Substitutions in a minibinder against ribonuclease P protein component

The target was the ribonuclease P protein component from Verrucomicrobiota.

Target sequence: MRLSRKHSMTQRSQFHGVRKNGRSKAGRFLILSTLEDEALPHPMVGFITTRKVGKAHDRNLLRRRFRAILQRHGDELANPRRYLVTIPRRGAADASFAELEKDWLKQARRLGLLDSE

Starting binder sequence: FEEWSKEEILAEAKRIAKELEKVKHGLSSNAQSILNDAISHISQIKSIIDKDVKEAAELLQEASDEFQALMILIEINAKQEALDKLNQ

Structure prediction before any mutation:
């Protein structure tokens, strides 16, 4: 799946909705939050990074890596009409891409996001 | 926690349970789901501690991760709520 600007969460109301009505799972390196919205034509993706996860270059690297993970697995979503918010935790900047991907997939499966078994 | 004794595992589970009680009220929906998972993992530890100490340690690790993530999410949500109020 290719992510473009149309997939990016840019409005506070979108993040507010996920906070108020969404579900989350926490892993070793990240928190994954989601909210279904049947009005959406495609996934909407957001990232929340804090200074606790690293310097600006670390936060930028994490955003690029999570976008790559979402692009790799976005076509596996059972319901693509949803918000997906990824929040990296302390230590995520030092993890490998494979470790981040494994953790993201684990939390996605726990949330029931993926249609493949 | 892999090398922890049964007593150490139970003591840390009890400590985490007390911390979860302090923050269990007023949570947003996305934070509530993490709290519920942490509580569930802690409750399972007592039932399996004498049968499988390794599984109890894994449950403790999951609960510890969920508790730490919950504290981060509470902080983020509080900042977002404050920003929302400034823009009303």
């Amino acid at each position: 799946m290719r992510l473009s600007r149309k997939h990016s969460m840019t409005q506070r109301s979108q993040f507010h909705g996920v906070r108020k009505n969404g579900r989350s799972k926490a892993g070793r390196f990240l928190i994954l939050s989601t909210l279904e919205d049947e009005a959406l034509p495609h996934p909407m993706v957001g990232f929340i990074t804090t200074r606790k996860v690293g310097k600006a270059h670390d936060r930028n690297l994490l955003r690029r890596r999570f976008r790559a993970i979402l692009q790799r697995h976005g076509d596996e979503l059972a319901n693509p009409r949803r918000y997906l918010v990824t929040i990296p935790r302390r230590g995520a900047a030092d993890a490998s891409f494979a470790e981040l991907e494994k953790d993201w997939l684990k939390q996605a499966r726990r949330l029931g996001l993926l249609d493949s078994e | 926690f892999e090398e922890w004794s049964k007593e150490e595992i139970l003591a840390e589970a009890k400590r985490i349970a007390k911390e979860l009680e302090k923050v269990k009220h007023g949570l947003s929906s996305n934070a509530q789901s993490i709290l519920n998972d942490a509580i569930s993992h802690i409750s399972q530890i007592k039932s399996i501690i004498d049968k499988d100490v390794k599984e109890a340690a894994e449950l403790l690790q999951e609960a510890s991760d969920e508790f730490q993530a919950l504290m981060i999410l509470i902080e983020i949500n509080a900042k977002q709520e404050a920003l929302d109020k400034l823009n009303q």

All structures and binding outcomes given here were computed predictions, not measurements.

1. Change: N to D at binder position 30. Predicted effect on the binder's hold on the target: far looser. In the second helix of the starting design, N30 had rested against target R19 and made backbone hydrogen bonds to R19, G22 and S24. The variant could not be placed reliably, perhaps because a carboxylate was unfavorable so near the target's backbone carbonyls.

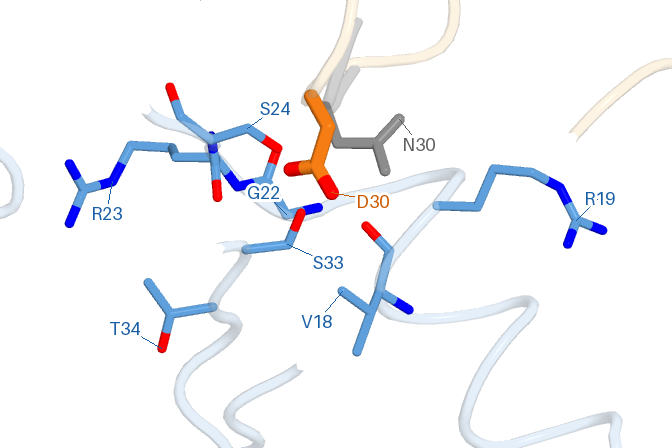
N to D at position 30, overlaid on the incumbent's pose near target R19, G22 and S24, with the old side chain gray, the new one orange and target residues blue. Here and below, any dashes link polar atoms that lie close in one sampled model; the text follows the consensus of the predictions, so the two can differ.

2. In the variant with A to G at position 69, predicted recognition of the target was much poorer than in the incumbent, still the starting design. A69, in the third helix, had touched target I31 and R89, and no dependable complex emerged with glycine. In this background, the lost methyl group or added flexibility may have been costly.

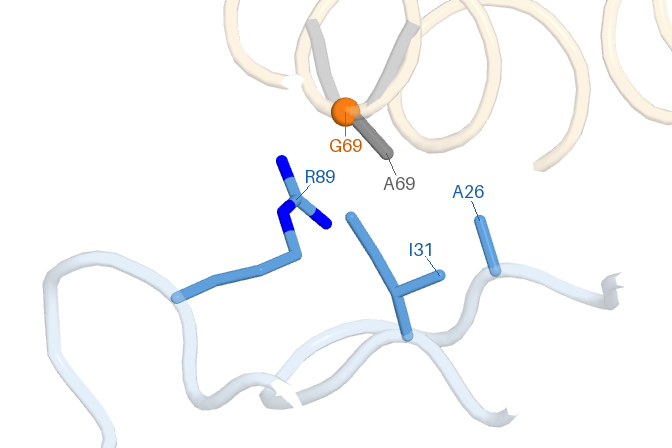
A to G at position 69, overlaid on the incumbent's pose near target A26, I31 and R89.

3. Binding after S to A at position 29 and N to D at position 30 was predicted to be far weaker. Both original residues had hydrogen-bonded to the backbone of target R19 and G22, whereas the variant's placement was uncertain. D30 alone had already been very damaging, so the effect of A29 could not be judged.

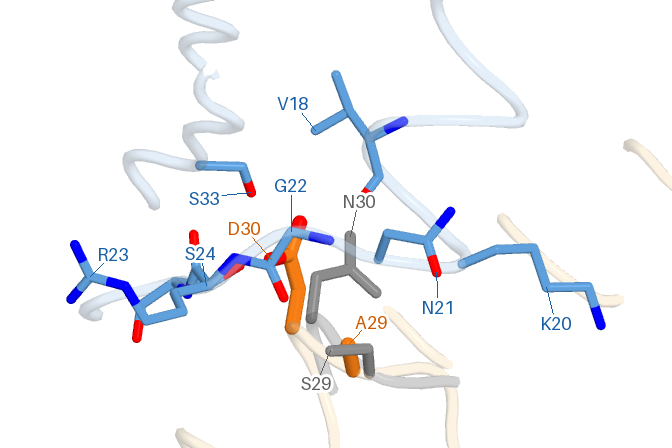
S to A at position 29 and N to D at position 30, overlaid on the incumbent's pose near target K20 through S24.

4. Change: E to V at position 66. Modelled effect on the binder's hold: far looser. E66, in the third helix, had formed a salt bridge with target R110. Valine could not supply that charge, which may explain why no clear binding arrangement was found.

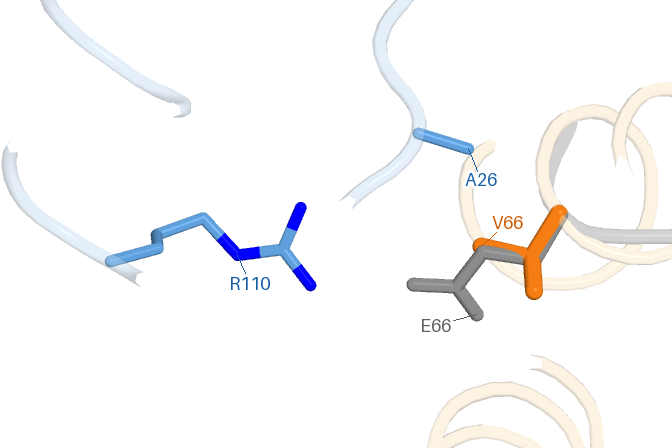
E to V at position 66, overlaid on the incumbent's pose near target A26 and R110.

5. With E to D at position 81, computed recognition was about equal to the incumbent's. Either acid, late in the third helix, formed a salt bridge with target R19, suggesting that the shorter reach was sufficient. The starting design was retained.

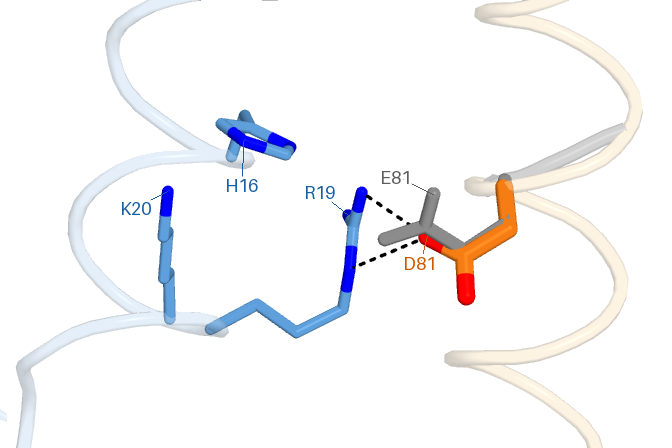
E to D at position 81, with target H16, R19 and K20.

6. Binding after I to E at position 72 was predicted to be far stronger. I72, in the third helix, had only grazed target R89, whereas E72 formed a salt bridge with it. Elsewhere, binder E81 settled against target R19, and binder I76 lost contact with target I87. Pairing the arginine with an acid probably accounted for the gain, and this variant became the incumbent.

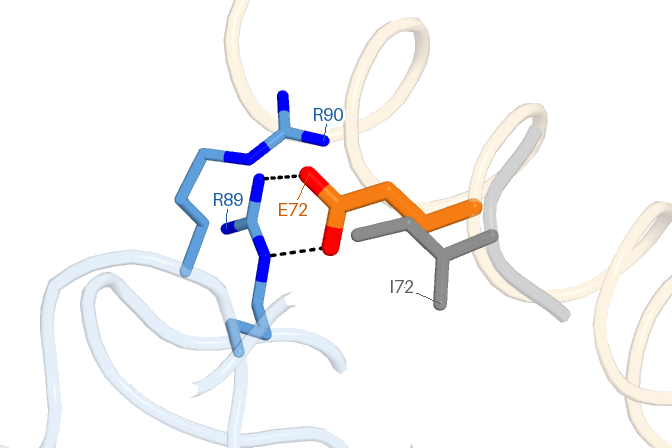
I to E at position 72, with target R89 and R90.

7. Change: A to Q at position 69. Expected effect on the binder's hold: far looser. Alanine had fitted against target I31 and R89, but glutamine yielded no credible complex. The space between helix and target was probably too small for a long polar side chain.

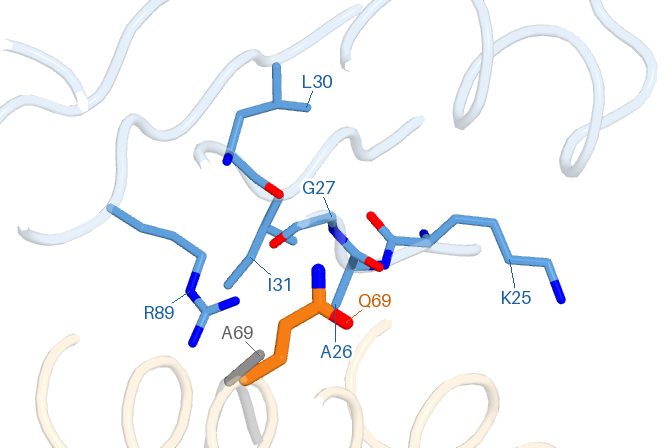
A to Q at position 69, overlaid on the incumbent's pose near target A26, I31 and R89.

8. In the variant with D to T at position 37 and E to M at position 72, predicted recognition was much poorer than in the incumbent. D37, in the second helix, had made salt bridges with target K25 and R110, as E72 had with target R89. With both charges removed, the binder had no well-defined placement, and neither substitution could be blamed individually.

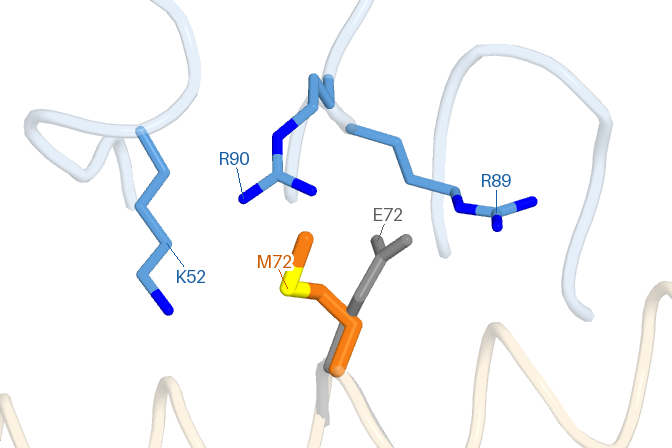
E to M at position 72, overlaid on the incumbent's pose near target K52, R89 and R90.

9. Binding after I to F at position 76 and L to V at position 83, both in the third helix, was computed to be weaker. F76 lay against target I48 and T50 as isoleucine had, and V83, like leucine, only brushed target R12. Binder E81 lost its packing against target R19. These small differences did not clearly explain the decline.

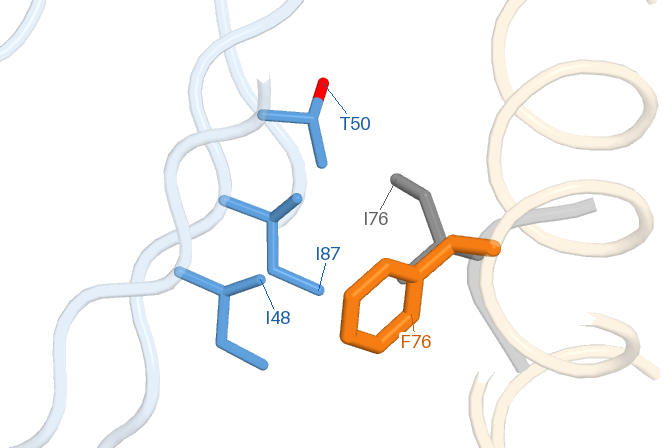
I to F at position 76, with target I48, T50 and I87.

10. Changes: S to N at position 29 and H to Q at position 41. Predicted effect on the hold: neither appreciably tighter nor looser. N29 kept the backbone bond to target R19 and the contact with N21, but not those with K20 and G22. Q41 lost a marginal contact with target R110, and packing by binder D37 and A69 also lapsed. The losses appeared tolerable, but neither substitution was kept.

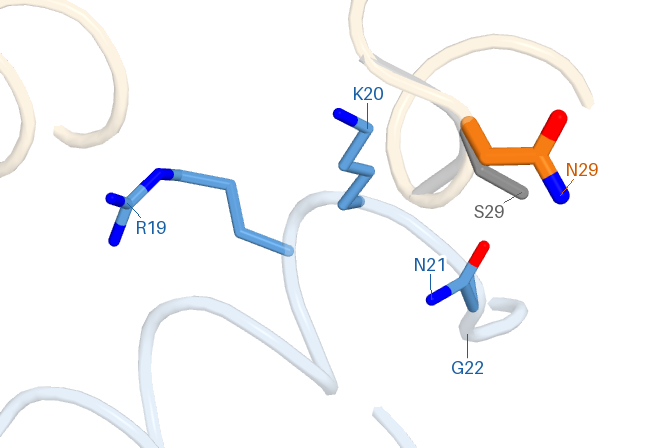
S to N at position 29, with target R19, K20, N21 and G22.

11. With D to L at position 37 and E to F at position 75, modelled recognition fell far below the incumbent's. Hydrophobic groups replaced two acids, D37 having paired with target K25 and R110, and E75, in the third helix, with target K52. No trustworthy complex resulted, plausibly because of the lost charge pairing, although the two effects were not separated.

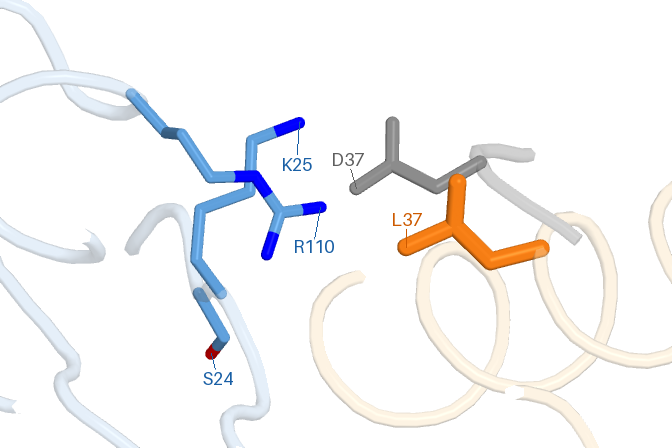
D to L at position 37, with target S24, K25 and R110.

12. Binding after Q to E at position 80 was predicted to be about the same. Q80, in the third helix, had leaned on target R19, while E80 made a salt bridge and a backbone hydrogen bond with target R12. One interaction may have offset the other, and the incumbent stood.

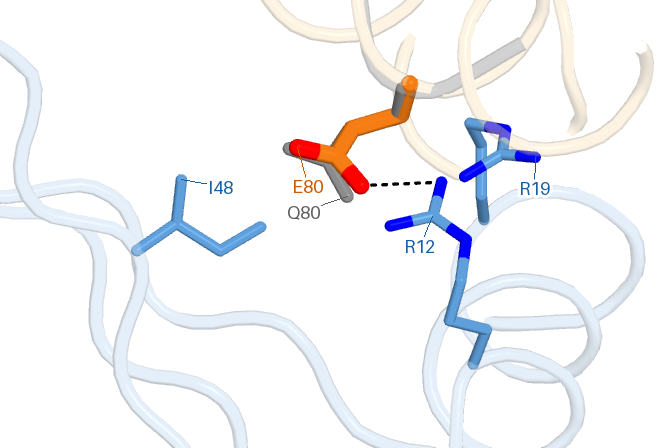
Q to E at position 80, with target R12, R19 and I48.

13. Changes: N to T at position 30 and A to G at position 69. Computed effect on the hold: tighter. T30 gave up the hydrogen bonds to target G22 and S24, but nestled against V18, R19, G22, R23 and S24 and added a bond to the R19 backbone. G69 only skimmed the surface that alanine had contacted. Nearby, binder D65 reached target G27 and R28, and binder Q68 hydrogen-bonded to target R89, while binder Q80 and E81 lost packing against target R19. Since G69 alone had been very harmful in the starting design, T30, E72 or both may have compensated for it. Both substitutions joined E72 in the new incumbent.

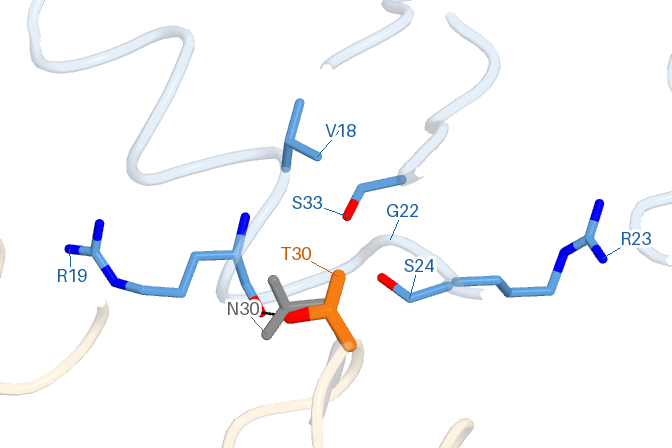
N to T at position 30, with target V18, R19, G22, R23 and S24.

14. In the variant with T to Y at position 30 and Q to W at position 80, predicted recognition was poorer than in the incumbent. Y30 kept broad packing and regained backbone bonds to target G22 and S24, but lacked threonine's extra bond to R19. W80 traded a hydrogen bond to target R19 for packing against F15, R19 and I48, and binder E81 lost its salt bridge to that arginine. Aromatic bulk apparently did not repay the lost polar contacts, though neither substitution was tested alone.

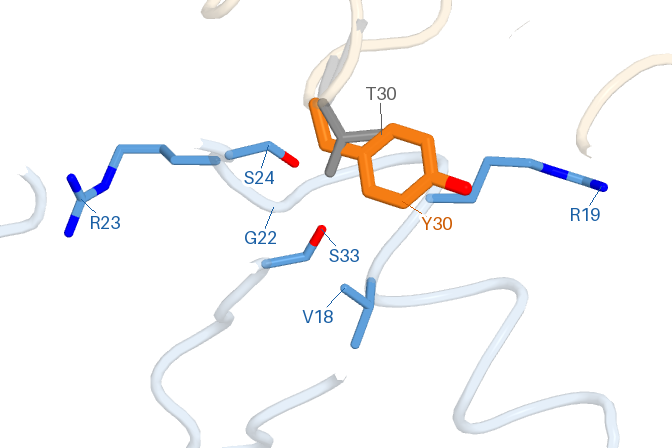
T to Y at position 30, with target V18, R19, G22, R23, S24 and S33.

15. Binding after Q to E at position 44 and A to I at position 63 was expected to be essentially unchanged. These sites, in the second and third helices respectively, made no persistent contact with the target before or after. Neither substitution was carried forward.

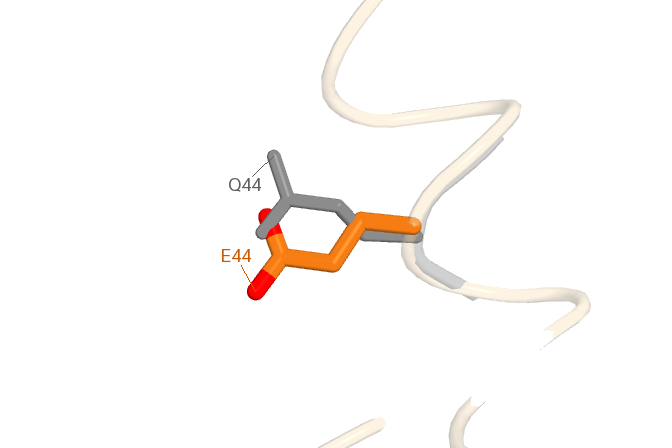
Q to E at position 44, with no target residue near enough to be drawn.

16. Change: S to T at position 29. Predicted effect on the hold: looser. Serine had hydrogen-bonded to the backbone of target R19 and G22, whereas threonine bonded to that of K20 and still touched N21. Neighboring binder T30 lost its contact with target V18 and its backbone-to-backbone bond with R19. Branching close to the main chain may have shifted the start of the second helix.

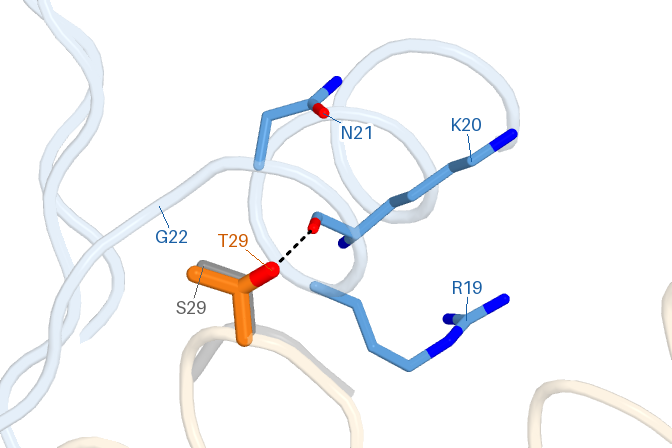
S to T at position 29, with target R19, K20, N21 and G22.

17. With I to N at position 34, modelled recognition was much poorer than in the incumbent. I34, in the second helix, had covered target S24 and A26, while N34 offered only a hydrogen bond to S24. Binder T30 also gained a bond to target S24, but binder E72 lost one to the target R90 backbone, and binder E75 lost packing against target K52. The new hydrogen bonds seemed a poor replacement for nonpolar contact.

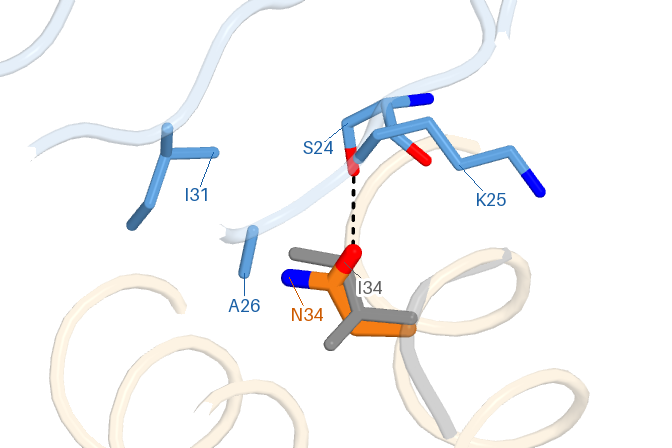
I to N at position 34, with target S24, K25, A26 and I31.

18. Binding after E to R at position 72 and N to Q at position 77 was predicted to be far weaker. R72 contacted target I31 and T50 in place of R89 and R90, while Q77 stayed against target R19 as asparagine had. Binder L73 gained contact with target I31, but binder T30, I76 and E81 each lost an interaction. Charge reversal beside target R89 was the likelier cause, although it was not isolated.

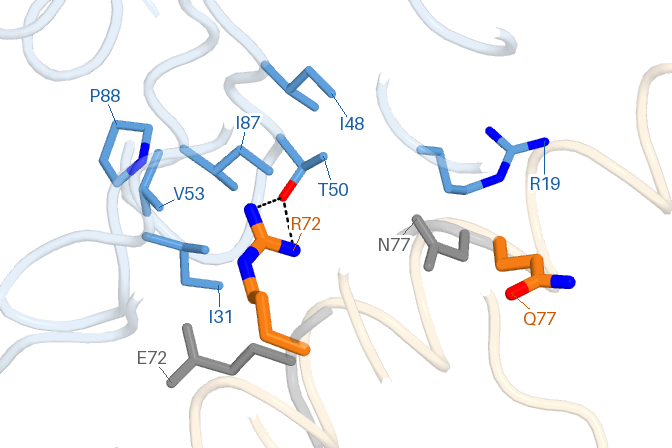
E to R at position 72 and N to Q at position 77, with target R19, I31 and T50.

19. Change: E to R at position 75. Computed effect on the hold: neither noticeably tighter nor looser. E75 had lain against target K52 in a salt bridge, whereas R75 found no lasting partner. That bridge therefore appeared to contribute little, and the incumbent was retained.

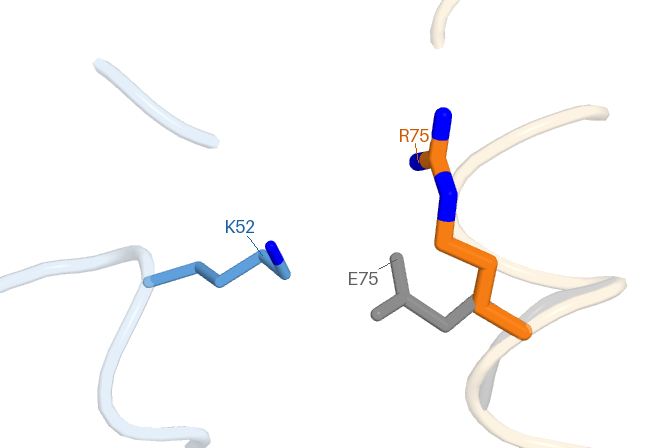
E to R at position 75, with target K52.

The best design overall was variant 13, which carried N to T at position 30, A to G at position 69 and I to E at position 72. It was predicted to bind far better than the starting design, and its interface was modelled with confidence.

Final binder sequence: FEEWSKEEILAEAKRIAKELEKVKHGLSSTAQSILNDAISHISQIKSIIDKDVKEAAELLQEASDEFQGLMELIEINAKQEALDKLNQ

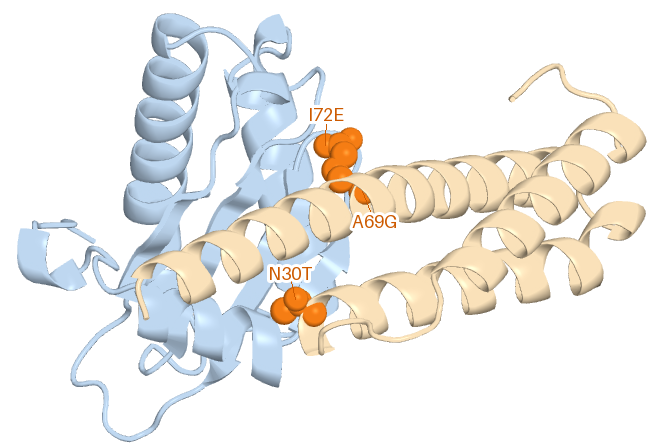
The whole final complex, with the target pale blue, the binder pale orange and the substitutions at positions 30, 69 and 72 as orange spheres.

Taken together, the predictions favored acidic side chains facing particular basic residues of the target. The clearest cases were binder E72 opposite target R89 and binder E66 opposite target R110. Binder D37, between target K25 and R110, probably belonged with them, although it was only replaced alongside other residues. Charge did not matter everywhere: position 75 tolerated reversal, and added acids at 44 or 80 brought no evident benefit. Position 81 accepted either acid opposite target R19.

The predictions also favored a close fit between the binder's second helix and the target stretch from V18 to A26. This meant serine at position 29, where asparagine was tolerated, a compact neutral polar residue at 30, threonine in the best design, and nonpolar isoleucine at 34. In the third helix, position 69 called for a small residue facing target I31 and R89, with glycine favorable only in the company of T30 and E72. Isoleucine was retained at 76, against target I48 and T50.

The predictions argued against an acid at position 30, threonine at 29, a polar residue at 34, a long side chain at 69 and the loss of negative charge at 66 or 72. Aromatic residues at 30, 76 and 80 also accompanied weaker predicted binding, though each was examined only as part of a pair.